User: The target is a CxxH/CxxC protein.
Target sequence: MNKVNITAHTYVCELPETIQNQIFQECKDTFKSLAFPVDIQEQLDNVKGCKMCDLEDTINVQKYYTK
Starting antibody Fv, numbered sequentially along each chain: VH: QVQLVQSGAEVKKPGSSVKVSCKASGGSFSSPGAIFSWVRQAPGQGLEWMGGILLSLGTANYAQKFQGRVTITADESTSTAYMELSSLRSEDTAVYYCARARYAGGMAVWGQGTTVTVSS VL: DIQMTQSPSSVSTSVGDRVTITCRASQDINDKLAWYQQKPGKAPKLLIYDADTLESGVPSRFSGSGSGTDFTLTISTLQPEDFATYYCQQHYSLPWTFGGGTKVDIK

The two are predicted to dock like this:
Amino acid sequence: MNKVNITAHTYVCELPETIQNQIFQECKDTFKSLAFPVDIQEQLDNVKGCKMCDLEDTINVQKYYTK
Amino acid sequence: QVQLVQSGAEVKKPGSSVKVSCKASGGSFSSPGAIFSWVRQAPGQGLEWMGGILLSLGTANYAQKFQGRVTITADESTSTAYMELSSLRSEDTAVYYCARARYAGGMAVWGQGTTVTVSS
Amino acid sequence: DIQMTQSPSSVSTSVGDRVTITCRASQDINDKLAWYQQKPGKAPKLLIYDADTLESGVPSRFSGSGSGTDFTLTISTLQPEDFATYYCQQHYSLPWTFGGGTKVDIK
């Protein structure tokens, strides 16, 4: 089994699908609580192009980083 | 940790405009769902939200009191947000703060404030 | 606009006392309420968001409670450094609005 190295510079789209789905659900929860009207699916599509550090104010990214 | 550093104090005449900058450093500027807000505080008074910008869409929203006089923008290439207030009056004398919400609410990071004094 | 009514406007108290500050929203804001501390000449500091979630690095003597329209900030054992003005703020809908503030003075 290959170890996935996840850092601040790792792209979301490079992650295992199970980890991507976790991230998308957490981001979705944040977007639902925004005071600004947003298209949630459009925002989730933007998340696919992000690095982990790009999400530091969207979700708790620290729990995903490997040692 | 992101830090917000604002432009320096300004003294302005009534009828003029002021543009305050807020530069983010030490962290990511843009985050999906990130909101930069501007909050002011007149001497001896409480906090007043002026407006904010959702960075991912570039969409700004303003409190009705300031609608038509305030413009909030962001420049991702310089990691800087701006607030411009026009048609200044003496009652616009205040400290102007920028602040960044984390996780869609709660303004967790604040700039140091910019004092704007409007006098003839 | 959602009006936030904060009480009391000021309180004089002693180190070690329990301090309770209330905030009432003019309409249901679910749990979307934040509390801030501000000392003279300083920017506000976030203490609590989502009514009861403590911001990282904030002492555990601070706690928040409430949902809907009625919210409370509690300082369980007041310390000398807690002398400040406290603000509530709803983050439920735009425009975001603050309460009028509560000044906590050491008696």

Model: All structures and effects here come from comparing computed models of the complex, not from measurement.

User: VH Phe36, in CDR-H1, makes no steady target contact. If VH Phe36Ile were built, would it be expected to outbind the starting design?

Model: Most likely, yes, and it becomes the reference. Ile36 has no steady contact either, so the benefit may be indirect, perhaps through how the smaller side chain seats the loop.

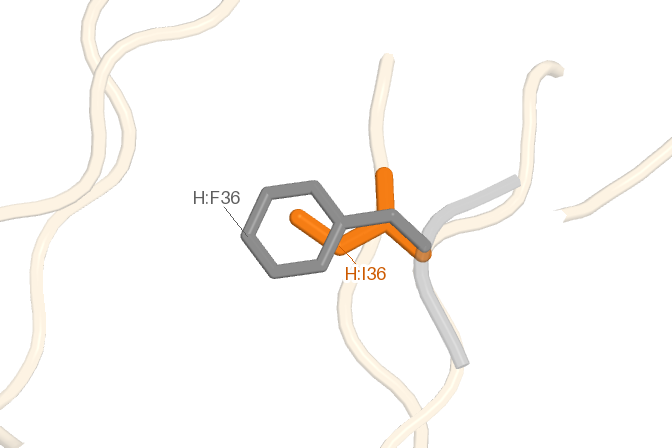
VH Phe36Ile, with no target residue near enough to draw; close-ups show old side chains gray, new ones orange and target residues blue. Each close-up shows one of several predicted models, with close polar atoms joined by dashes; the text follows the consensus of the predictions, so the two can differ.

User: VH Ser28 hydrogen-bonds to and packs against target Asp54, while VH Leu57 grazes target Pro37, Val38 and Gln43. Is the binder improved by VH Ser28Met + Leu57Phe?

Model: It appears not; predicted binding worsens. Phe57 packs against target Val38, Asp39 and Glu42, but Met28 loses Asp54, and VH Ser31 loses its bond to that residue's backbone. The lost polar contacts may outweigh the new packing, though neither edit is tested alone.

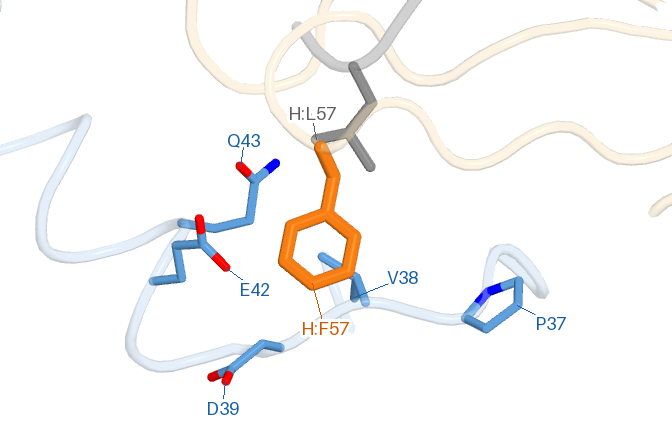
VH Leu57Phe beside target Val38, Asp39 and Glu42.

User: VH Ile53, in CDR-H2, just brushes target Phe36. Does VH Ile53Leu improve predicted affinity?

Model: No, it holds steady, so Ile53 stays. Leucine makes the same light contact, and VH Ser31 gains contacts with target Asp57 to no evident benefit. This peripheral position seems to accept either isomer.

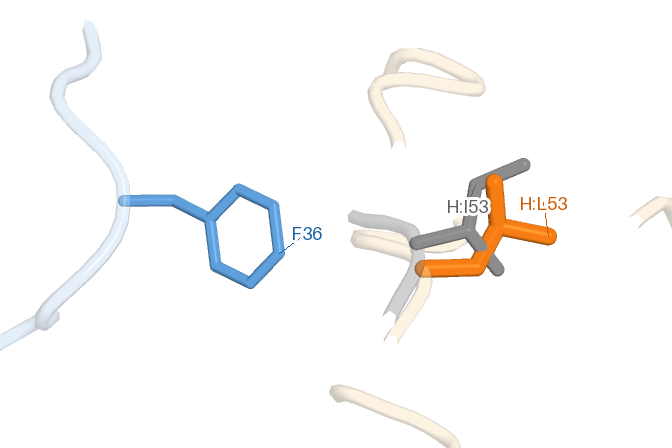
VH Ile53Leu near target Phe36.

User: VH Gly33 lightly touches target Phe31, Leu34 and Gln43. Does VH Gly33Asn reduce the modelled hold on the target?

Model: Yes, greatly, and the mutant has no reliable placement. There may be no room for a side chain, or CDR-H1 may need glycine's backbone freedom.

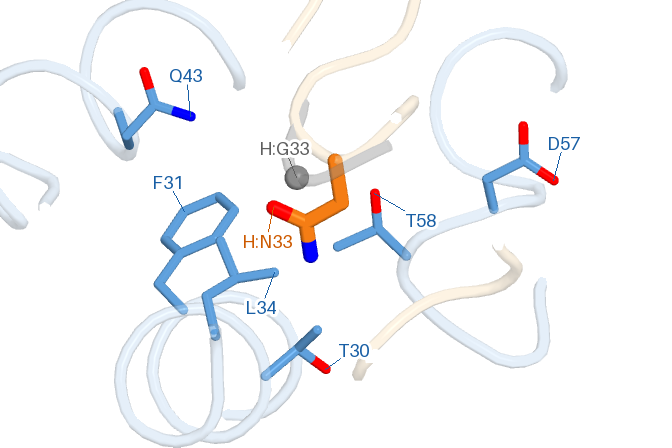
VH Gly33Asn among target Phe31, Leu34 and Gln43.

User: VH Tyr103, in CDR-H3, lies along target Asp57, Thr58, Ile59 and Asn60. Its backbone bonds to that of Asp57, and it also hydrogen-bonds to the Ile59 backbone. Would VH Tyr103Leu beat the reference?

Model: Probably not; it is predicted to fall short. The binding mode becomes uncertain, plausibly because leucine offers neither the broad ring nor the hydroxyl.

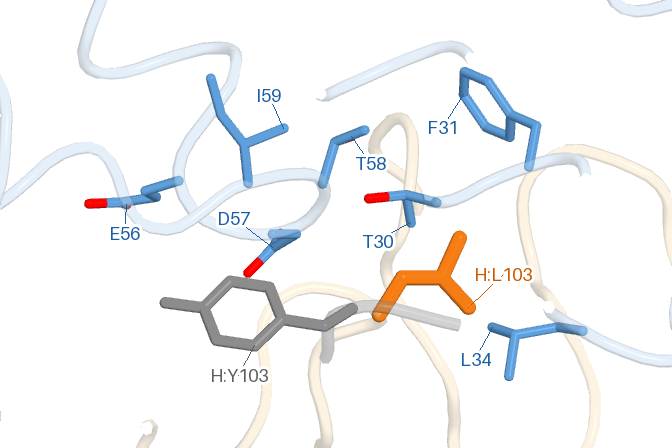
VH Tyr103Leu near target Asp57, Thr58 and Ile59.

User: VH Pro32 nestles against target Phe31, Val47, Cys50 and Leu55, and its backbone bonds to Thr58. Does VH Pro32Phe + Tyr103Gln, which also replaces that tyrosine, help?

Model: It appears not; predicted binding worsens sharply, with no dependable docking. Phenylalanine may overfill proline's hydrophobic niche and glutamine lacks tyrosine's ring, but their effects cannot be separated.

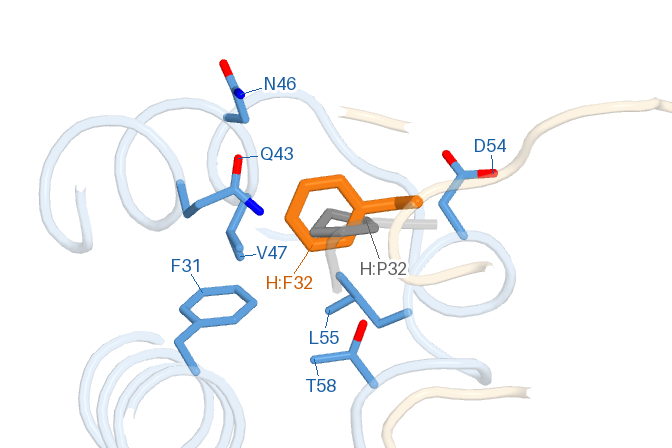
VH Pro32Phe among target Phe31, Val47, Leu55 and Thr58.

User: VH Ile35 packs against target Phe36, and VL Leu94 against target Ala35 and Phe36. Does VH Ile35Tyr + VL Leu94Gln raise predicted affinity?

Model: No, it drops steeply, and the model cannot settle on a complex. Added bulk or polarity around the exposed phenylalanine could be responsible, from either edit or both.

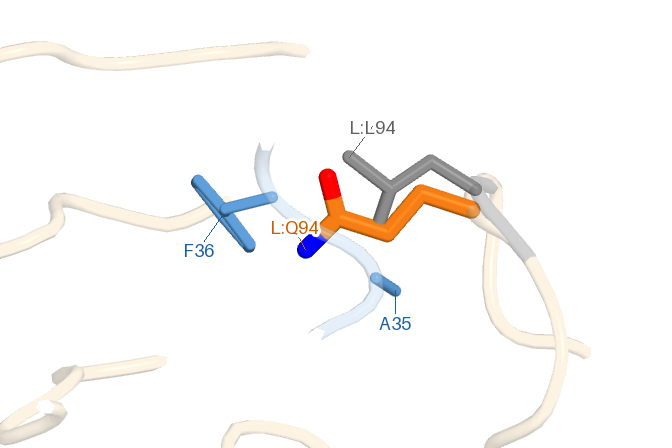
VL Leu94Gln, overlaid on the earlier design's pose, beside target Ala35 and Phe36.

User: VH Arg100 packs against target Asp57 and forms a salt bridge with it. Does VH Arg100Ser loosen the modelled hold?

Model: No, it is about the same, and Arg100 stays. Serine hardly reaches Asp57, and the bond from VH Ser28 to target Asp54 disappears. VH Ser31 picks up contacts with Asp57, which may compensate.

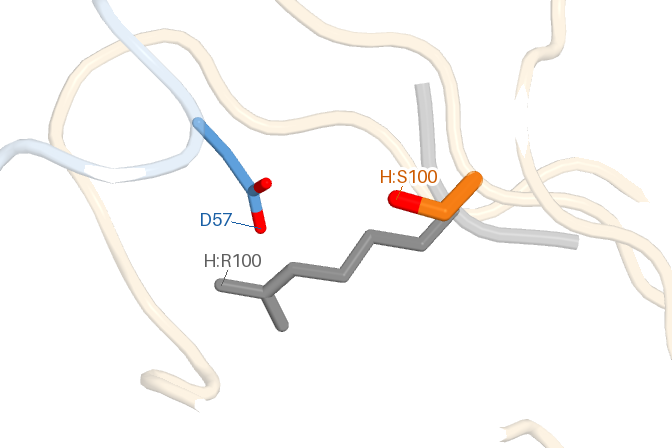
VH Arg100Ser near target Asp57.

User: Take VH Tyr103, along target Asp57 to Asn60, and VL Leu94, on target Ala35 and Phe36. Would VH Tyr103Phe + VL Leu94Tyr outdo the reference?

Model: Probably not; it is predicted to fall far short, with no trustworthy pose. Losing the hydroxyl could matter, as could crowding at VL 94, so this does not establish that the hydroxyl is essential.

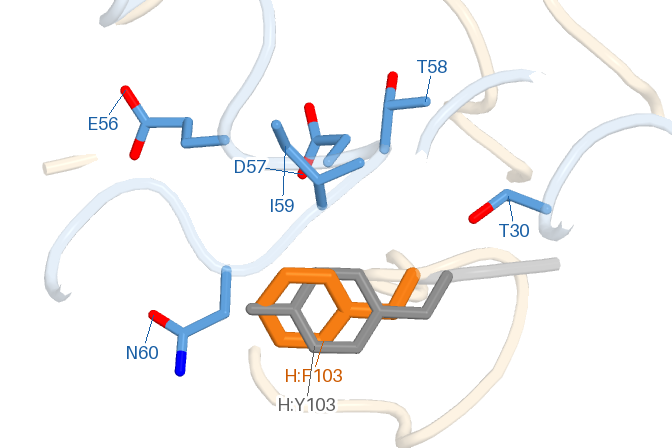
VH Tyr103Phe beside target Asp57, Thr58, Ile59 and Asn60.

User: VL Trp96, in CDR-L3, rests on target Ala35. Is the binder improved by VL Trp96Leu?

Model: It appears so; predicted binding improves, making this the reference. Leu96 only skims Ala35. VH Trp49 now packs on target Phe36 in place of VH Leu54, and VH Arg100 loses its packing on target Asp57. Removing the bulky indole may let the target's loop settle differently.

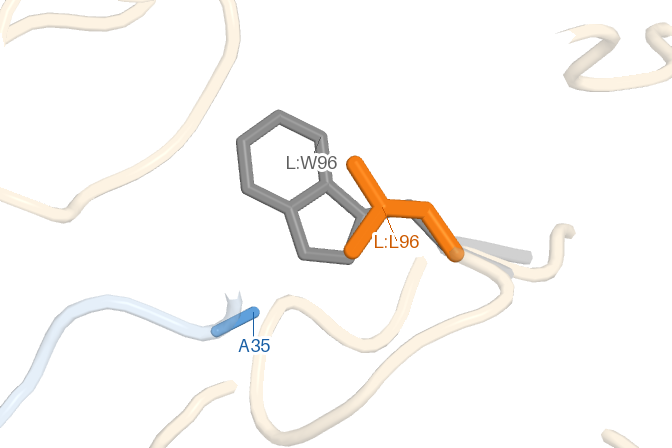
VL Trp96Leu beside target Ala35.

User: VH Arg102 packs against target Asp57. Does VH Arg102Thr improve predicted affinity?

Model: No, it drops. Threonine scarcely meets Asp57, and VH Ala104 loses target Thr30, Ser33 and Leu34. Arginine's length and charge suit this acidic patch and may help position CDR-H3.

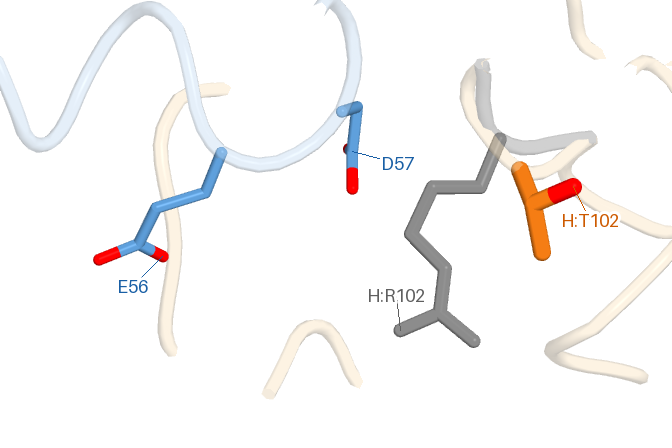
VH Arg102Thr near target Glu56 and Asp57.

User: VH Ser37 has no steady target contact. Does VH Ser37Asp + Arg102Thr, again replacing the arginine on target Asp57, weaken the modelled hold?

Model: Yes, the hold is reduced. Asp37 brushes target Phe36. Thr102 does pack on Asp57 here, yet VH Ala104 loses the same contacts, suggesting that the loop's placement matters more than touching Asp57.

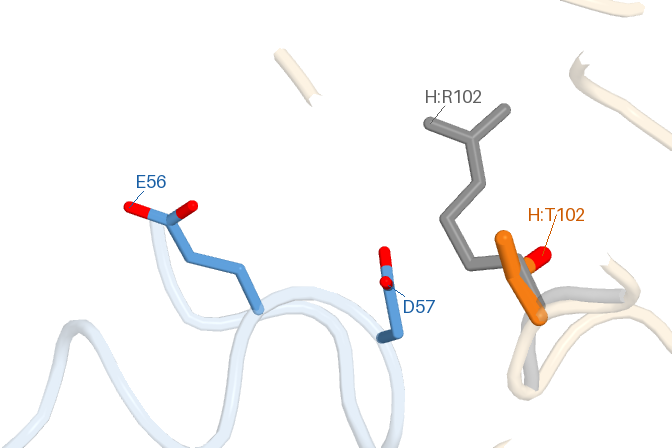
VH Arg102Thr in the double mutant, near target Glu56 and Asp57.

User: VH Ser56, in CDR-H2, hydrogen-bonds to target Gln43. Would VH Ser56Asp beat the reference?

Model: Probably not; they are predicted to be even, so serine stays. Aspartate keeps the bond, and VH Leu57 gains packing on Gln43. Either small polar partner seems adequate.

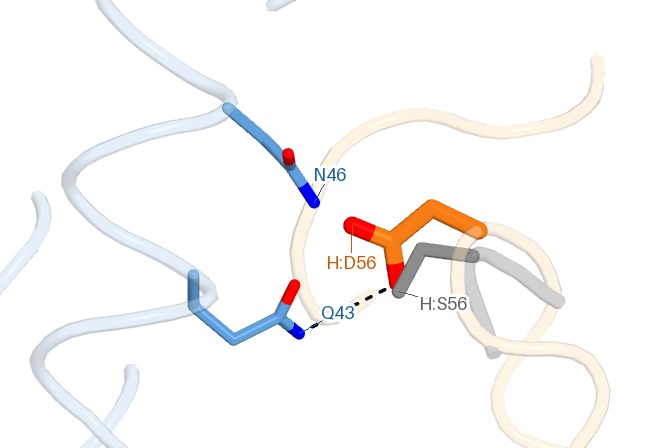
VH Ser56Asp beside target Gln43 and Asn46.

User: Does VH Ser37Asp alone help, given that serine's lack of steady contact?

Model: It appears not; predicted binding is essentially unchanged, and Ser37 stays. Aspartate merely grazes target Phe36. This points to Arg102Thr as the cause of the double mutant's loss.

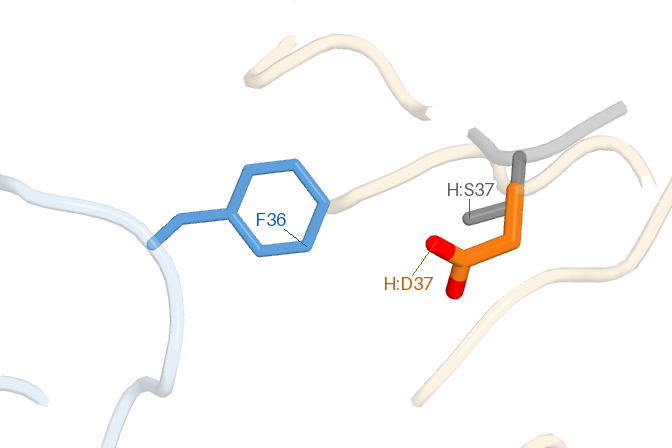
VH Ser37Asp near target Phe36.

User: VL His91 lightly touches target Ser33 and Ala35. Does VL His91Tyr improve predicted affinity?

Model: No, it is steady, and histidine is kept. Tyrosine only skims Ala35, so the larger ring apparently finds little to grip.

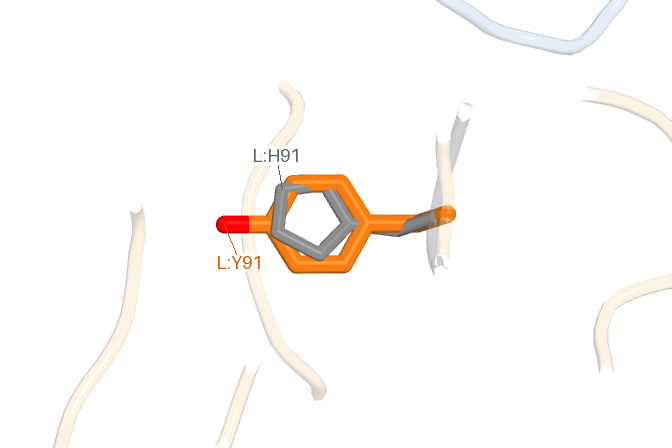
VL His91Tyr, with no target residue near enough to draw.

User: VH Leu55 has no steady target contact, and VH Leu57 now grazes target Glu42 and Gln43. Does VH Leu55Pro + Leu57Ser reduce the modelled hold?

Model: No, it becomes firmer, and this is the new reference. Both positions touch the target as little as before, while VL Leu94 gains target Pro37 and VH Trp49 leaves target Phe36. Proline may stiffen CDR-H2 and serine may suit the polar surroundings, but neither can be credited alone.

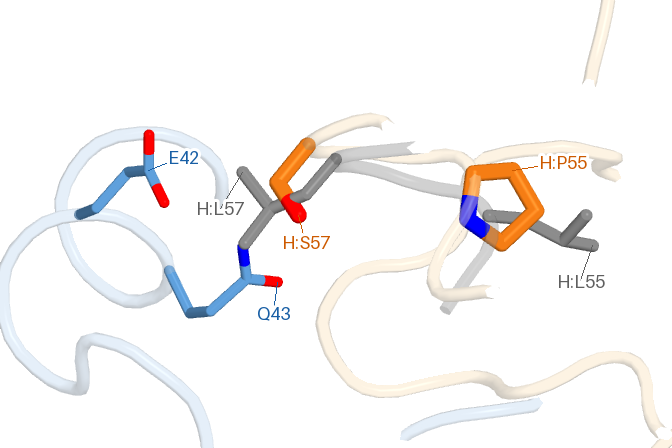
VH Leu55Pro + Leu57Ser near target Glu42 and Gln43.

User: VH Leu54 now packs against target Val38 and Gln43. Would VH Leu54Gly beat the reference?

Model: Probably not; it is predicted to be far weaker. Glycine makes no steady contact, VH Ala104 loses target Ser33 and VL Leu94 loses target Pro37, although VH Trp49 regains target Phe36. Leucine probably supplies packing that also steadies the wider interface.

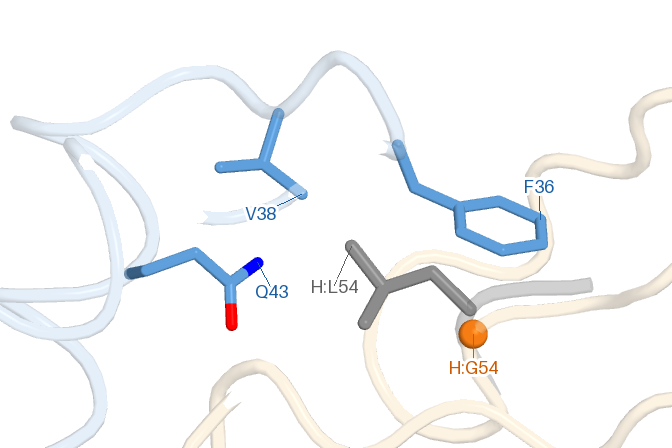
VH Leu54Gly near target Phe36, Val38 and Gln43.

User: VH Asn61 packs on target Phe36, and VL Leu94 on target Ala35, Phe36 and Pro37. Is the binder improved by VH Asn61Thr + VL Leu94Pro?

Model: It appears not; predicted binding worsens. Both new residues still meet Phe36, but Pro94 misses Pro37. VH Trp49 gains Phe36 and VH Ser31 bonds to target Thr58, without rescuing it. Proline's shorter reach may be the cost, though Thr61 could contribute.

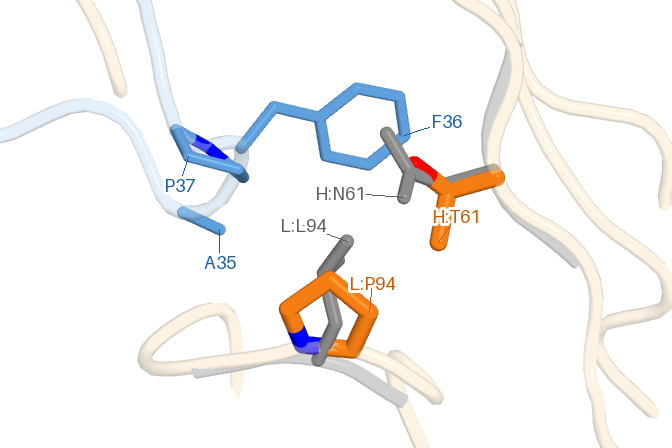
VH Asn61Thr + VL Leu94Pro around target Ala35, Phe36 and Pro37.

User: Which design is best overall, and what does this target want?

Model: The best carries VH Phe36Ile + Leu55Pro + Leu57Ser + VL Trp96Leu. It is predicted to bind far better than the start, with moderate confidence in the modelled interface.
Final sequence: VH: QVQLVQSGAEVKKPGSSVKVSCKASGGSFSSPGAIISWVRQAPGQGLEWMGGILPSSGTANYAQKFQGRVTITADESTSTAYMELSSLRSEDTAVYYCARARYAGGMAVWGQGTTVTVSS VL: DIQMTQSPSSVSTSVGDRVTITCRASQDINDKLAWYQQKPGKAPKLLIYDADTLESGVPSRFSGSGSGTDFTLTISTLQPEDFATYYCQQHYSLPLTFGGGTKVDIK

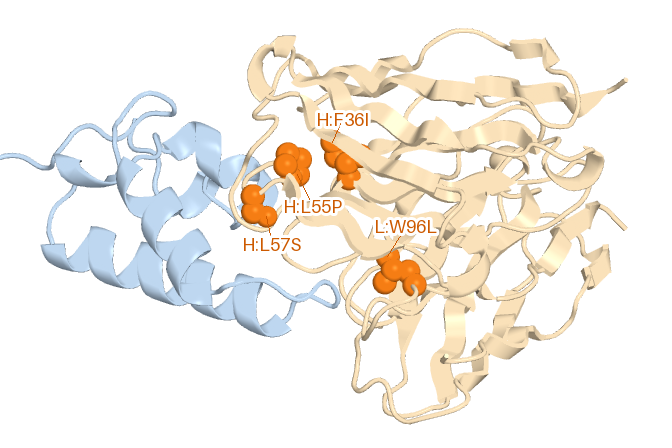
The final complex, target pale blue and binder pale orange, with changed side chains as orange spheres.

The predictions favor a compact CDR-H1, with VH Pro32 against target Phe31, Val47, Cys50 and Leu55, Gly33 left without a side chain, and serines at 28 and 31 beside target Asp54. In CDR-H3 they favor tyrosine at 103 along target Asp57 to Asn60, and arginine at 102, which seems to keep Ala104 on the target. Arg100's salt bridge looks replaceable.

Around target Ala35 to Val38 they favor aliphatic side chains at VH Leu54, VH Ile35 and VL Leu94, though the last two change only in paired edits. Target Gln43 accepts serine or aspartate at VH 56.

The predicted gains come from smaller residues at the margins or away from the target. The models argue against adding bulk at VH 33, stripping VH Leu54, or replacing VH Arg102 or Tyr103 with shorter side chains.